User: The target is a luciferase family protein from Pedobacter, and the starting design is a 64-residue minibinder.

Target sequence: MLALVYDSLLKLHLIVFQPEKLNWFDELEEEISKWEGTTIQLHKFGGTQFNFQHKELGHLHSNGVLDILFNRKLKAELIADGRASEHHVFIKSGWVSFQIKAHADVKKALELMQLAYQRTHK

Starting design: MKTPQQQRKAFIKELKQIQKMLLEDRRKNGATPELRMAIVLNALALQIAVIVDEIGTAIEKAAQ

Structure prediction before any mutation:
């Protein structure tokens, strides 16, 4: 419940004060939705969940944090390359985080999501 | 007559269906400014409806 309340406040803030970020997030979501086998739904903590064949690829929080699931080897490579950060909670998992701070970050987010998509596609 | 819990869950189900339709429209036809706003507002309404249902359920359970 607390996470969902927090995300609801983040959404209100986006609508009132940061509508340009809504465009960035919508662009990301629309593009991913076109990939074969993907679906999008409301995440249990708020924000947007991306699935491939009913398995979670990642989720986007309303503050612009994109959490993406990889295997541990690829996670380590992405962190070492500076392309993503370690997840603040699930440190022993394949989860990484990427912050969308600018419109240009949408392309980088898509590249990371494409990489996750390709790995689960196999 | 539906119970309050049944009414809250029915409303959540309707909002989920609306969200699904809006997201499908975006996937098929692309986003317009109006559709983007509808998607975020319906998502917010759905989140609030879930919060209200969780609070209502907790109150009803405590009253048993």
């Amino acid at each position: 419940m607390l996470a969902l309340v927090y995300d609801s406040l983040l959404k209100l803030h986006l609508i009132v004060f940061q509508p340009e970020k809504l465009n960035w997030f919508d662009e990301l979501e629309e593009e991913i939705s076109k990939w074969e086998g993907t679906t999008i739904q409301l995440h249990k903590f708020g924000g947007t969940q991306f699935n491939f064949q009913h398995k979670e690829l990642g989720h986007l929080h309303s503050n612009g944090v994109l959490d993406i699931l990889f295997n541990r080897k690829l996670k380590a490579e992405l962190i070492a390359d500076g392309r993503a950060s370690e997840h603040h909670v699930f440190i022993k998992s394949g989860w990484v985080s990427f912050q969308i701070k600018a419109h240009a970050d949408v392309k980088k987010a898509l590249e990371l999501m494409q990489l996750a998509y390709q790995r689960t596609h196999k | 007559m539906k119970t309050p819990q049944q009414q809250r869950k029915a409303f959540i189900k309707e909002l989920k269906q609306i969200q699904k339709m809006l997201l499908e429209d975006r996937r098929k036809n692309g986003a317009t400014p109006e559709l983007r706003m509808a998607i975020v507002l319906n998502a917010l309404a759905l989140q609030i409806a879930v919060i209200v249902d969780e609070i209502g359920t907790a109150i009803e359970k405590a009253a048993q």

How does the binder sit on the target?

Advisor: Structures and binding effects alike are computed here, with nothing measured in a lab. The binder uses two helices. Its second helix lies along the target's N-terminal helix, setting M37, V40, L44, V50, I51 and I55 against the stretch from target M1 to I15. Midway along, binder Q47 hydrogen-bonds to target D7, S8 and K11 and the backbone of target G47, while binder L46 meets target L42 on a strand.

From the binder's first helix, L23 rests on target I40, R27 touches target S33, and R26 forms salt bridges with target D26 and E29. Nearby, binder R36 on the second helix hydrogen-bonds to target N23.

Each variant carries a mutation in the binder and is compared with the parent sequence, meaning the best design so far.

User: Up, down, or flat: predicted binding after I39→E?

Advisor: Down, by a lot. Binder I39, on the second helix, only grazes target D26, and with glutamate there the binder has no reliable placement. Repulsion between the two carboxylates is a plausible cause.

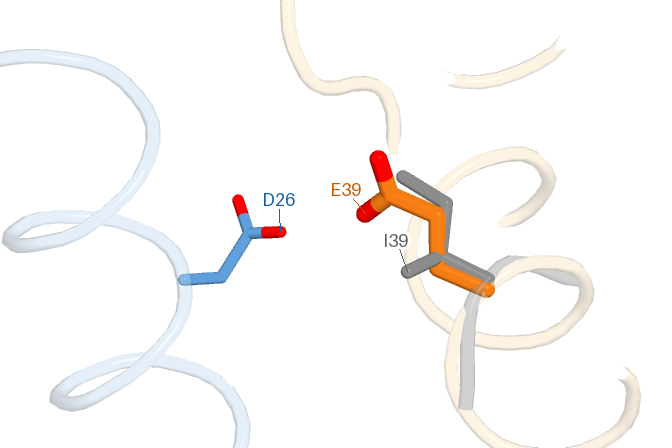
I39→E near target D26, with the variant laid onto the parent's pose, the old side chain gray, the new one orange and the target's residues blue. Throughout, dashed lines are the polar contacts of just the one model drawn; the description keeps to bonds found in a majority of the models.

User: How would you describe the impact of L44→V on binding?

Advisor: Negative, the prediction says. Binder L44 reaches from the second helix to target S8, K11 and L12, whereas the valine variant cannot be placed with confidence. Valine is shorter and less suited to helices, so it may fill that space poorly.

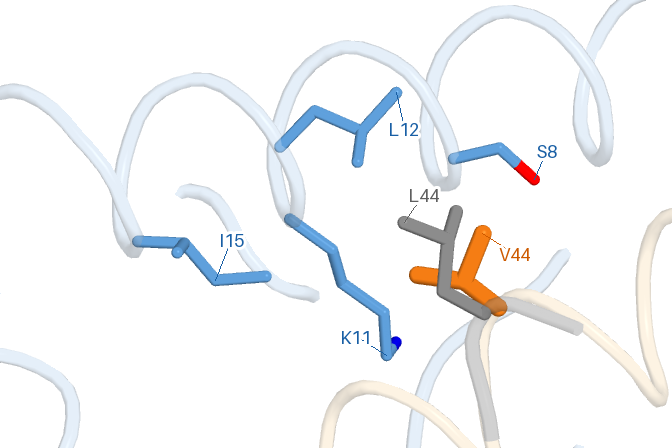
L44→V with target S8, K11, L12 and I15.

User: If A31→D goes into the binder, is the complex more or less stable?

Advisor: Much less stable, as modelled. Binder A31 sits in the loop between the helices, just brushing target D26 and E30. The variant's pose is uncertain, but aspartate probably brings an unwelcome negative charge to this acidic patch.

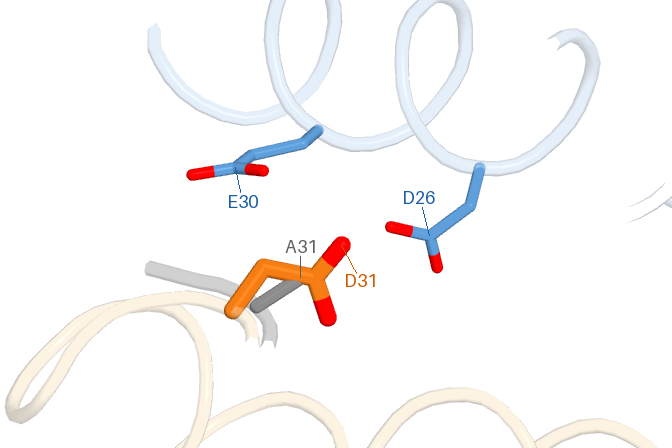
A31→D beside target D26 and E30, with the variant overlaid on the parent's pose.

User: True or false: A31→W boosts the binder's affinity for the target.

Advisor: False; predicted affinity drops sharply. Alanine's light touch on target D26 and E30 gives way to a complex with no dependable arrangement. A rigid, largely nonpolar ring may be a poor partner for those charged groups.

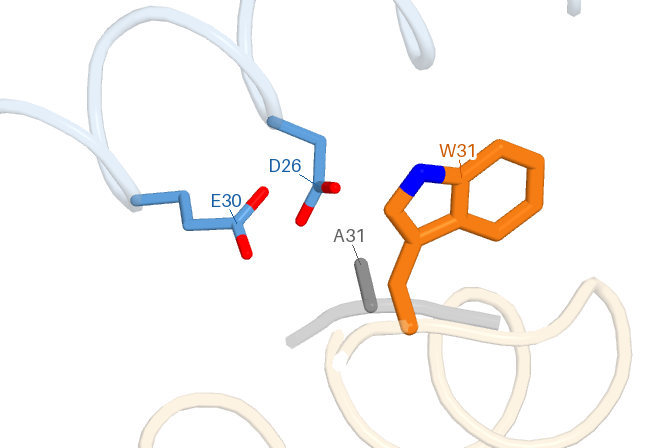
A31→W with target D26 and E30.

User: Is binding up, down, or flat after Q19→Y?

Advisor: Up, in the prediction. Binder Q19, on the first helix, has no consistent contact, while tyrosine lies against target Q41 and L42. Its broad ring seems to extend the interface across that strand. Q19→Y joins the parent sequence.

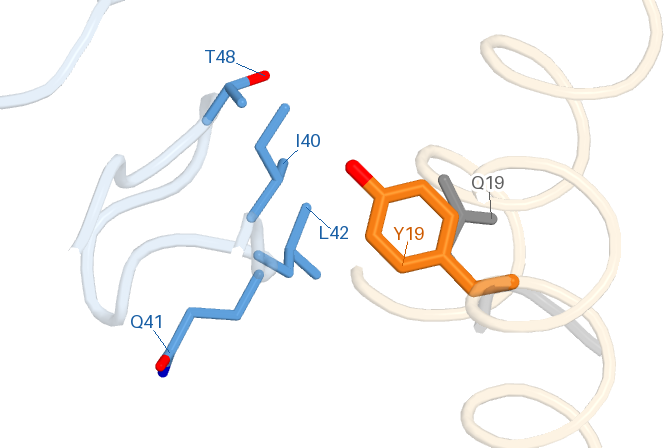
Q19→Y with target I40, Q41, L42 and T48.

User: What impact does K2→R have on binding?

Advisor: A negligible one is expected. Position 2 lies in the loop at the binder's N-terminus, where neither lysine nor arginine holds on to the target. The parent sequence keeps K2.

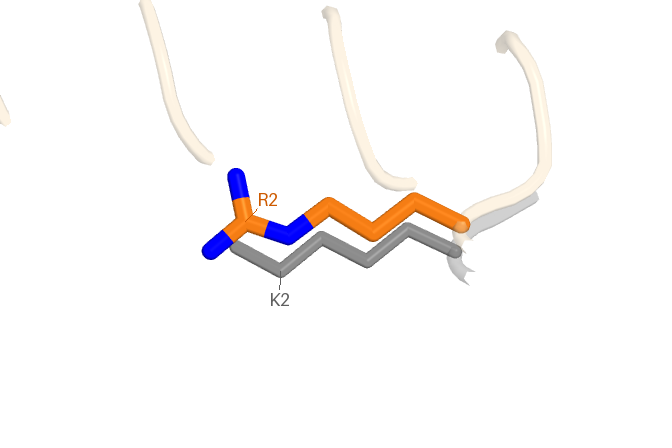
K2→R, with no target residue close enough to draw.

User: With I55→L, is the complex more or less stable?

Advisor: About equally stable, as computed. Binder I55, late in the second helix, rests on target M1, and leucine only skims it. Loosening this peripheral contact appears to cost little. I55 stays.

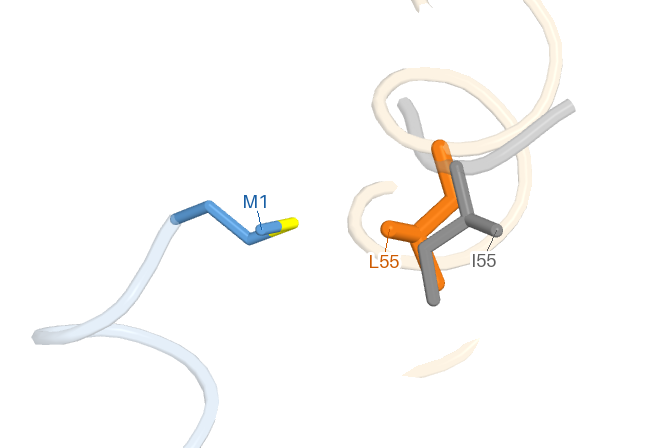
I55→L with target M1.

User: True or false: A31→R raises affinity.

Advisor: True, predicted affinity rises greatly. Where alanine hardly reaches the target, arginine stretches from the loop along target D26, E27 and E30. It forms salt bridges with target D26 and E30 and hydrogen-bonds to both the side chain and backbone of target N23. Binder R36 also gains a contact with target L22.

A long, flexible, positive side chain apparently complements this patch as aspartate and tryptophan cannot. The parent sequence now carries Q19→Y/A31→R.

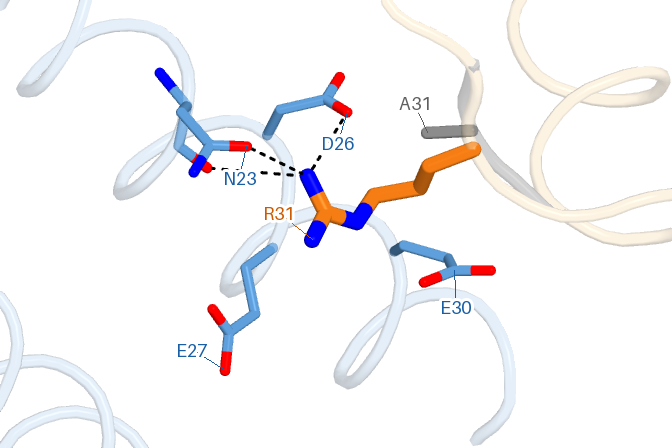
A31→R with target N23, D26, E27 and E30.

User: Up, down, or flat: binding after M37→Q?

Advisor: Flat, by the prediction. Binder M37, on the second helix, leans on target I15, while glutamine finds no lasting partner. A contact that the parent makes between binder E54 and target M1 also disappears. Neither seems essential, and M37 is retained.

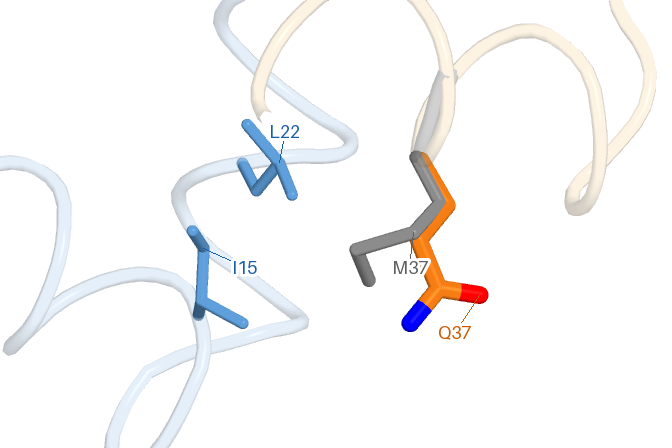
M37→Q with target I15 and L22.

User: How would you describe the effect of K20→Q?

Advisor: Most likely negligible for modelled binding. Binder K20, on the first helix, makes no persistent contact, whereas glutamine hydrogen-bonds to the backbone of target I40. Such a bond may simply replace one to water, leaving little net gain. The mutation is not carried forward.

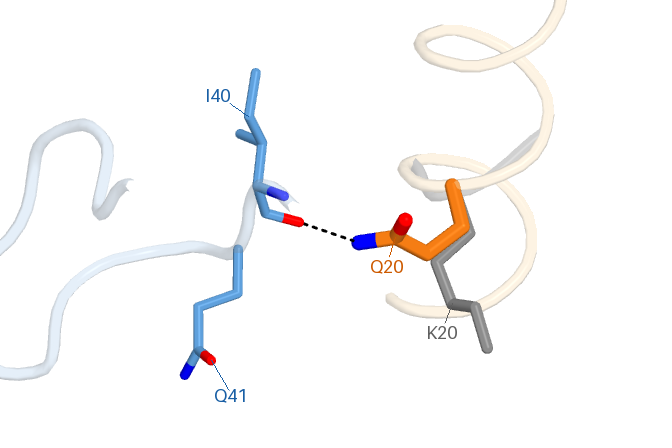
K20→Q with target I40 and Q41.

User: If L23→V goes in, does the complex become more or less stable?

Advisor: Its predicted stability is about the same. Leucine and valine both reach target I40 from the first helix, so the smaller hydrophobic side chain appears sufficient, although binder Y19 loses touch with target L42. The parent sequence keeps L23.

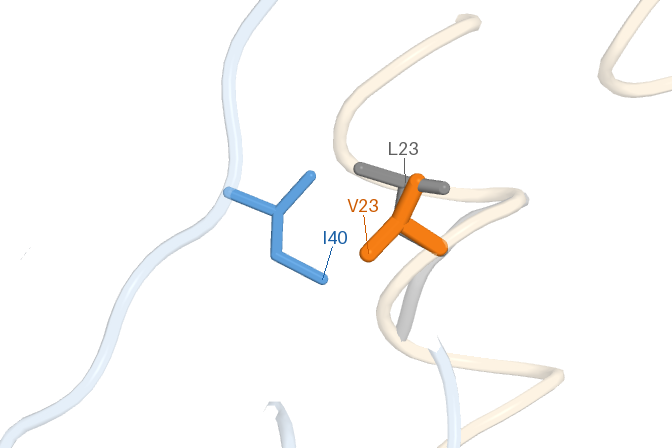
L23→V with target I40.

User: True or false: R26→S strengthens binding.

Advisor: False; computed affinity falls steeply. Binder R26, on the first helix, pairs its charge with target D26 and E29 and lies against target E29 and E30. Serine manages only a glancing contact with target E30.

Binder R31 also shifts, gaining a salt bridge to target E29 and a hydrogen bond from its own backbone to target E30, but losing its contacts with target N23 and E27. Binder A43 newly meets target K11. These gains evidently fall short of replacing the arginine.

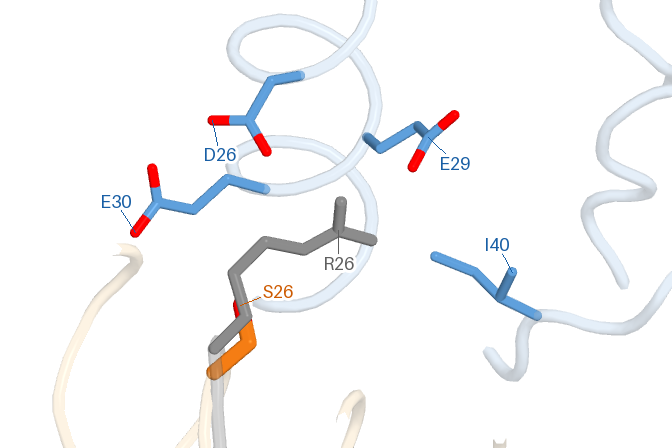
R26→S with target D26, E29, E30 and I40.

User: Does binding go up, go down, or stay flat with Q47→L?

Advisor: It is predicted to go far down. In the parent, binder Q47 nestles against target L4, K11 and L42 and hydrogen-bonds to target D7, S8 and K11. Leucine keeps no regular contact, and the binder adopts a different pose. Its side chain cannot form hydrogen bonds, which suggests that those bonds help position the second helix.

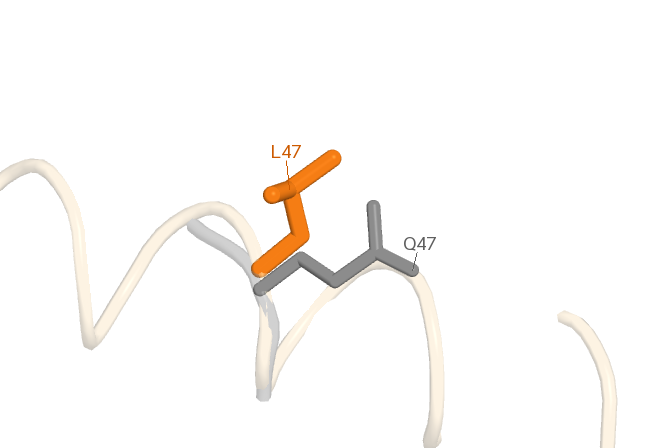
Q47→L, with the old binder laid onto the new pose and no target residue near enough to draw.

User: And what is the impact of Q47→S?

Advisor: Strongly negative for predicted binding. Without glutamine's links to target D7, S8 and K11, no trustworthy pose emerges. Serine can hydrogen-bond but is probably too short to span those partners, so this site seems to need reach as well as polarity.

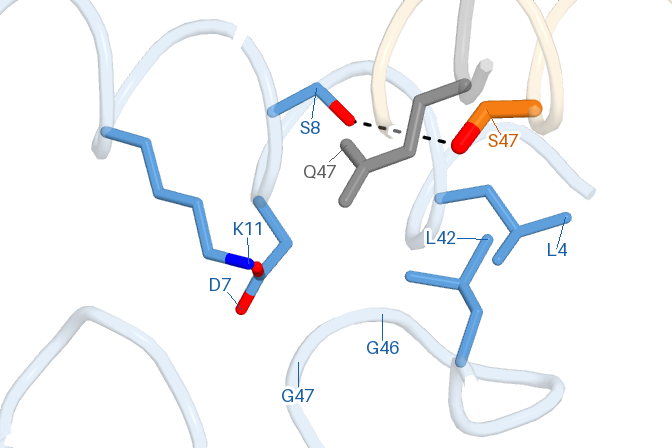
Q47→S with target L4, D7, S8, K11 and L42.

User: Is the complex more or less stable with L46→D?

Advisor: Far less stable, according to the prediction. Binder L46 makes a hydrophobic contact from the second helix to target L42, and the variant has no clearly defined seat on the target. Burying a charge against leucine is costly, and aspartate also tends to weaken helices. Either could contribute.

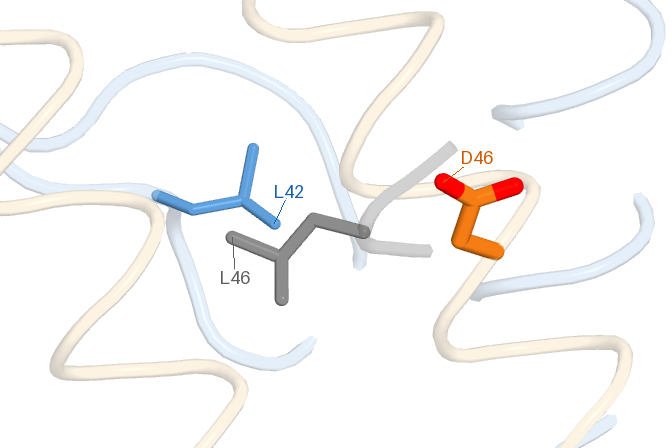
L46→D beside target L42, with the variant superimposed on the parent's pose.

User: True or false: Y19→F improves affinity.

Advisor: False; expected affinity stays level. Binder Y19 touches target Q41 and L42, while phenylalanine keeps only the Q41 contact. The ring probably supplies most of the benefit, with the hydroxyl dispensable. Y19 remains in the parent sequence.

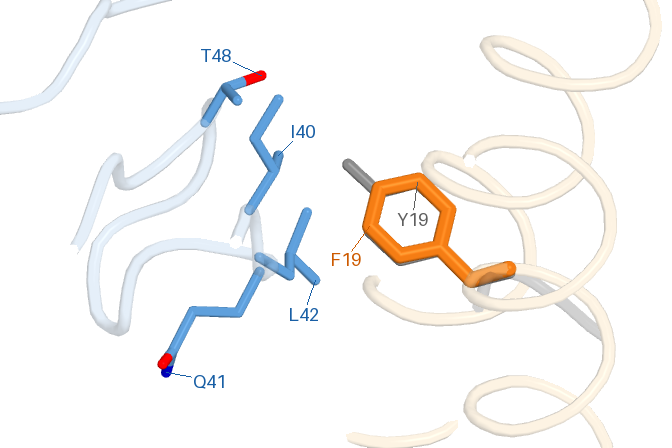
Y19→F with target I40, Q41, L42 and T48.

User: Up, down, or flat after R31→Q?

Advisor: Modelled binding is down substantially. Glutamine still touches and hydrogen-bonds to target D26, but it lacks the loop arginine's salt bridges to target D26 and E30 and its bonds to target N23. Elsewhere, binder R26, R27 and R36 lose their packing against target E29, S33 and D26, respectively. A neutral polar group appears to be no substitute for the charge and reach of arginine.

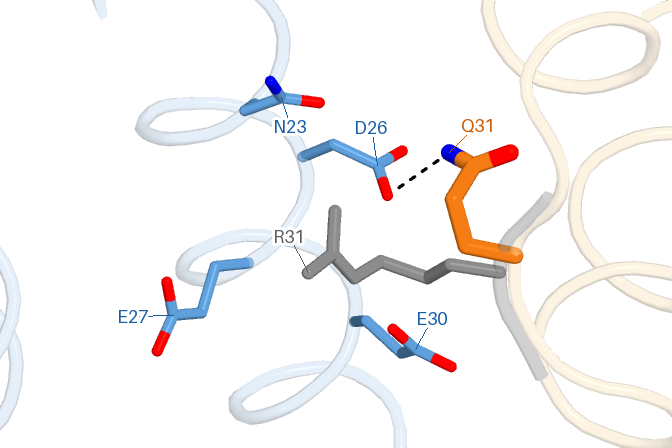
R31→Q with target N23, D26, E27 and E30.

User: How does R31→D affect binding?

Advisor: Very negatively, the prediction indicates. Binder R31 ties together target N23, D26, E27 and E30, while the aspartate variant has no convincing pose. Reversing the charge likely turns attraction into repulsion, consistent with A31→D.

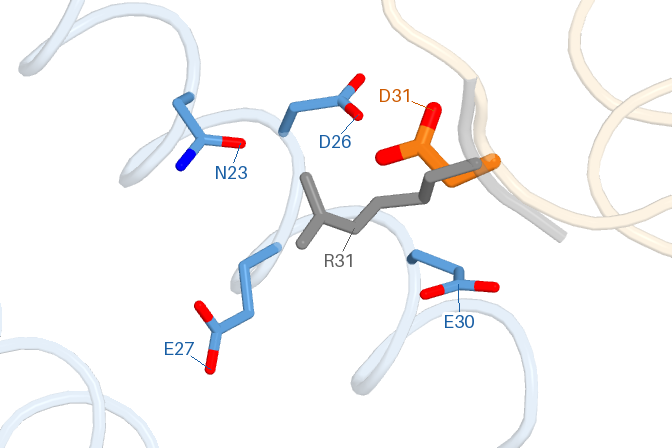
R31→D near target N23, D26, E27 and E30, with the variant laid onto the parent's pose.

User: If R26→M goes into the binder, is the complex more or less stable?

Advisor: Much less stable, as computed. Methionine preserves arginine's packing against target E29 and E30 but cannot form its salt bridges to target D26 and E29. Binder R31 also loses its bonds to target N23 and its salt bridge to target D26. In return, its backbone hydrogen-bonds to target E30, and binder R27 reaches target K34. Taken with the serine variant, this suggests that position 26 needs the charge, and that filling the space is not enough.

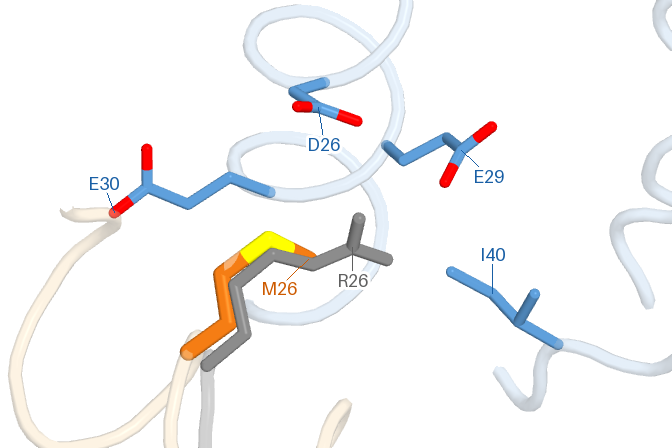
R26→M with target D26, E29, E30 and I40.

User: Which design comes out best overall?

Advisor: The one carrying Q19→Y/A31→R. It is predicted to bind far better than the starting design, and its interface is modelled with confidence.

Final design: MKTPQQQRKAFIKELKQIYKMLLEDRRKNGRTPELRMAIVLNALALQIAVIVDEIGTAIEKAAQ

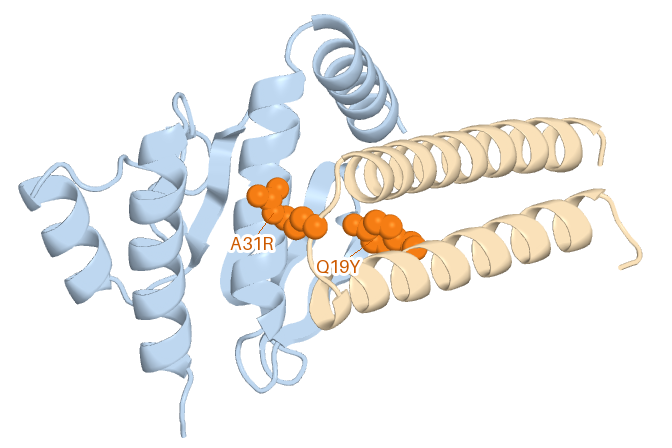
The whole final complex, with the target pale blue, the binder pale orange and the side chains from Q19→Y/A31→R as orange spheres.

User: So what does this target want from a binder?

Advisor: The predictions favor long, positive side chains facing the acidic patch of target D26, E29 and E30, with arginine at both binder positions 26 and 31. On the second helix, they favor glutamine at 47 to bond with target D7, S8 and K11, supported by leucines at 44 and 46. An aromatic ring at binder position 19, either tyrosine or phenylalanine, adds contact with the strand around target Q41. Binder positions 2, 20, 23, 37 and 55 each tolerate the one replacement tried, without a clear gain.

The same predictions argue against acidic residues at binder positions 31, 39 and 46, tryptophan at 31, and shortening L44 to valine. They also strongly disfavor trading the arginine at 26 or 31 for a neutral residue, or giving position 47 a side chain too short or too nonpolar to make glutamine's hydrogen bonds.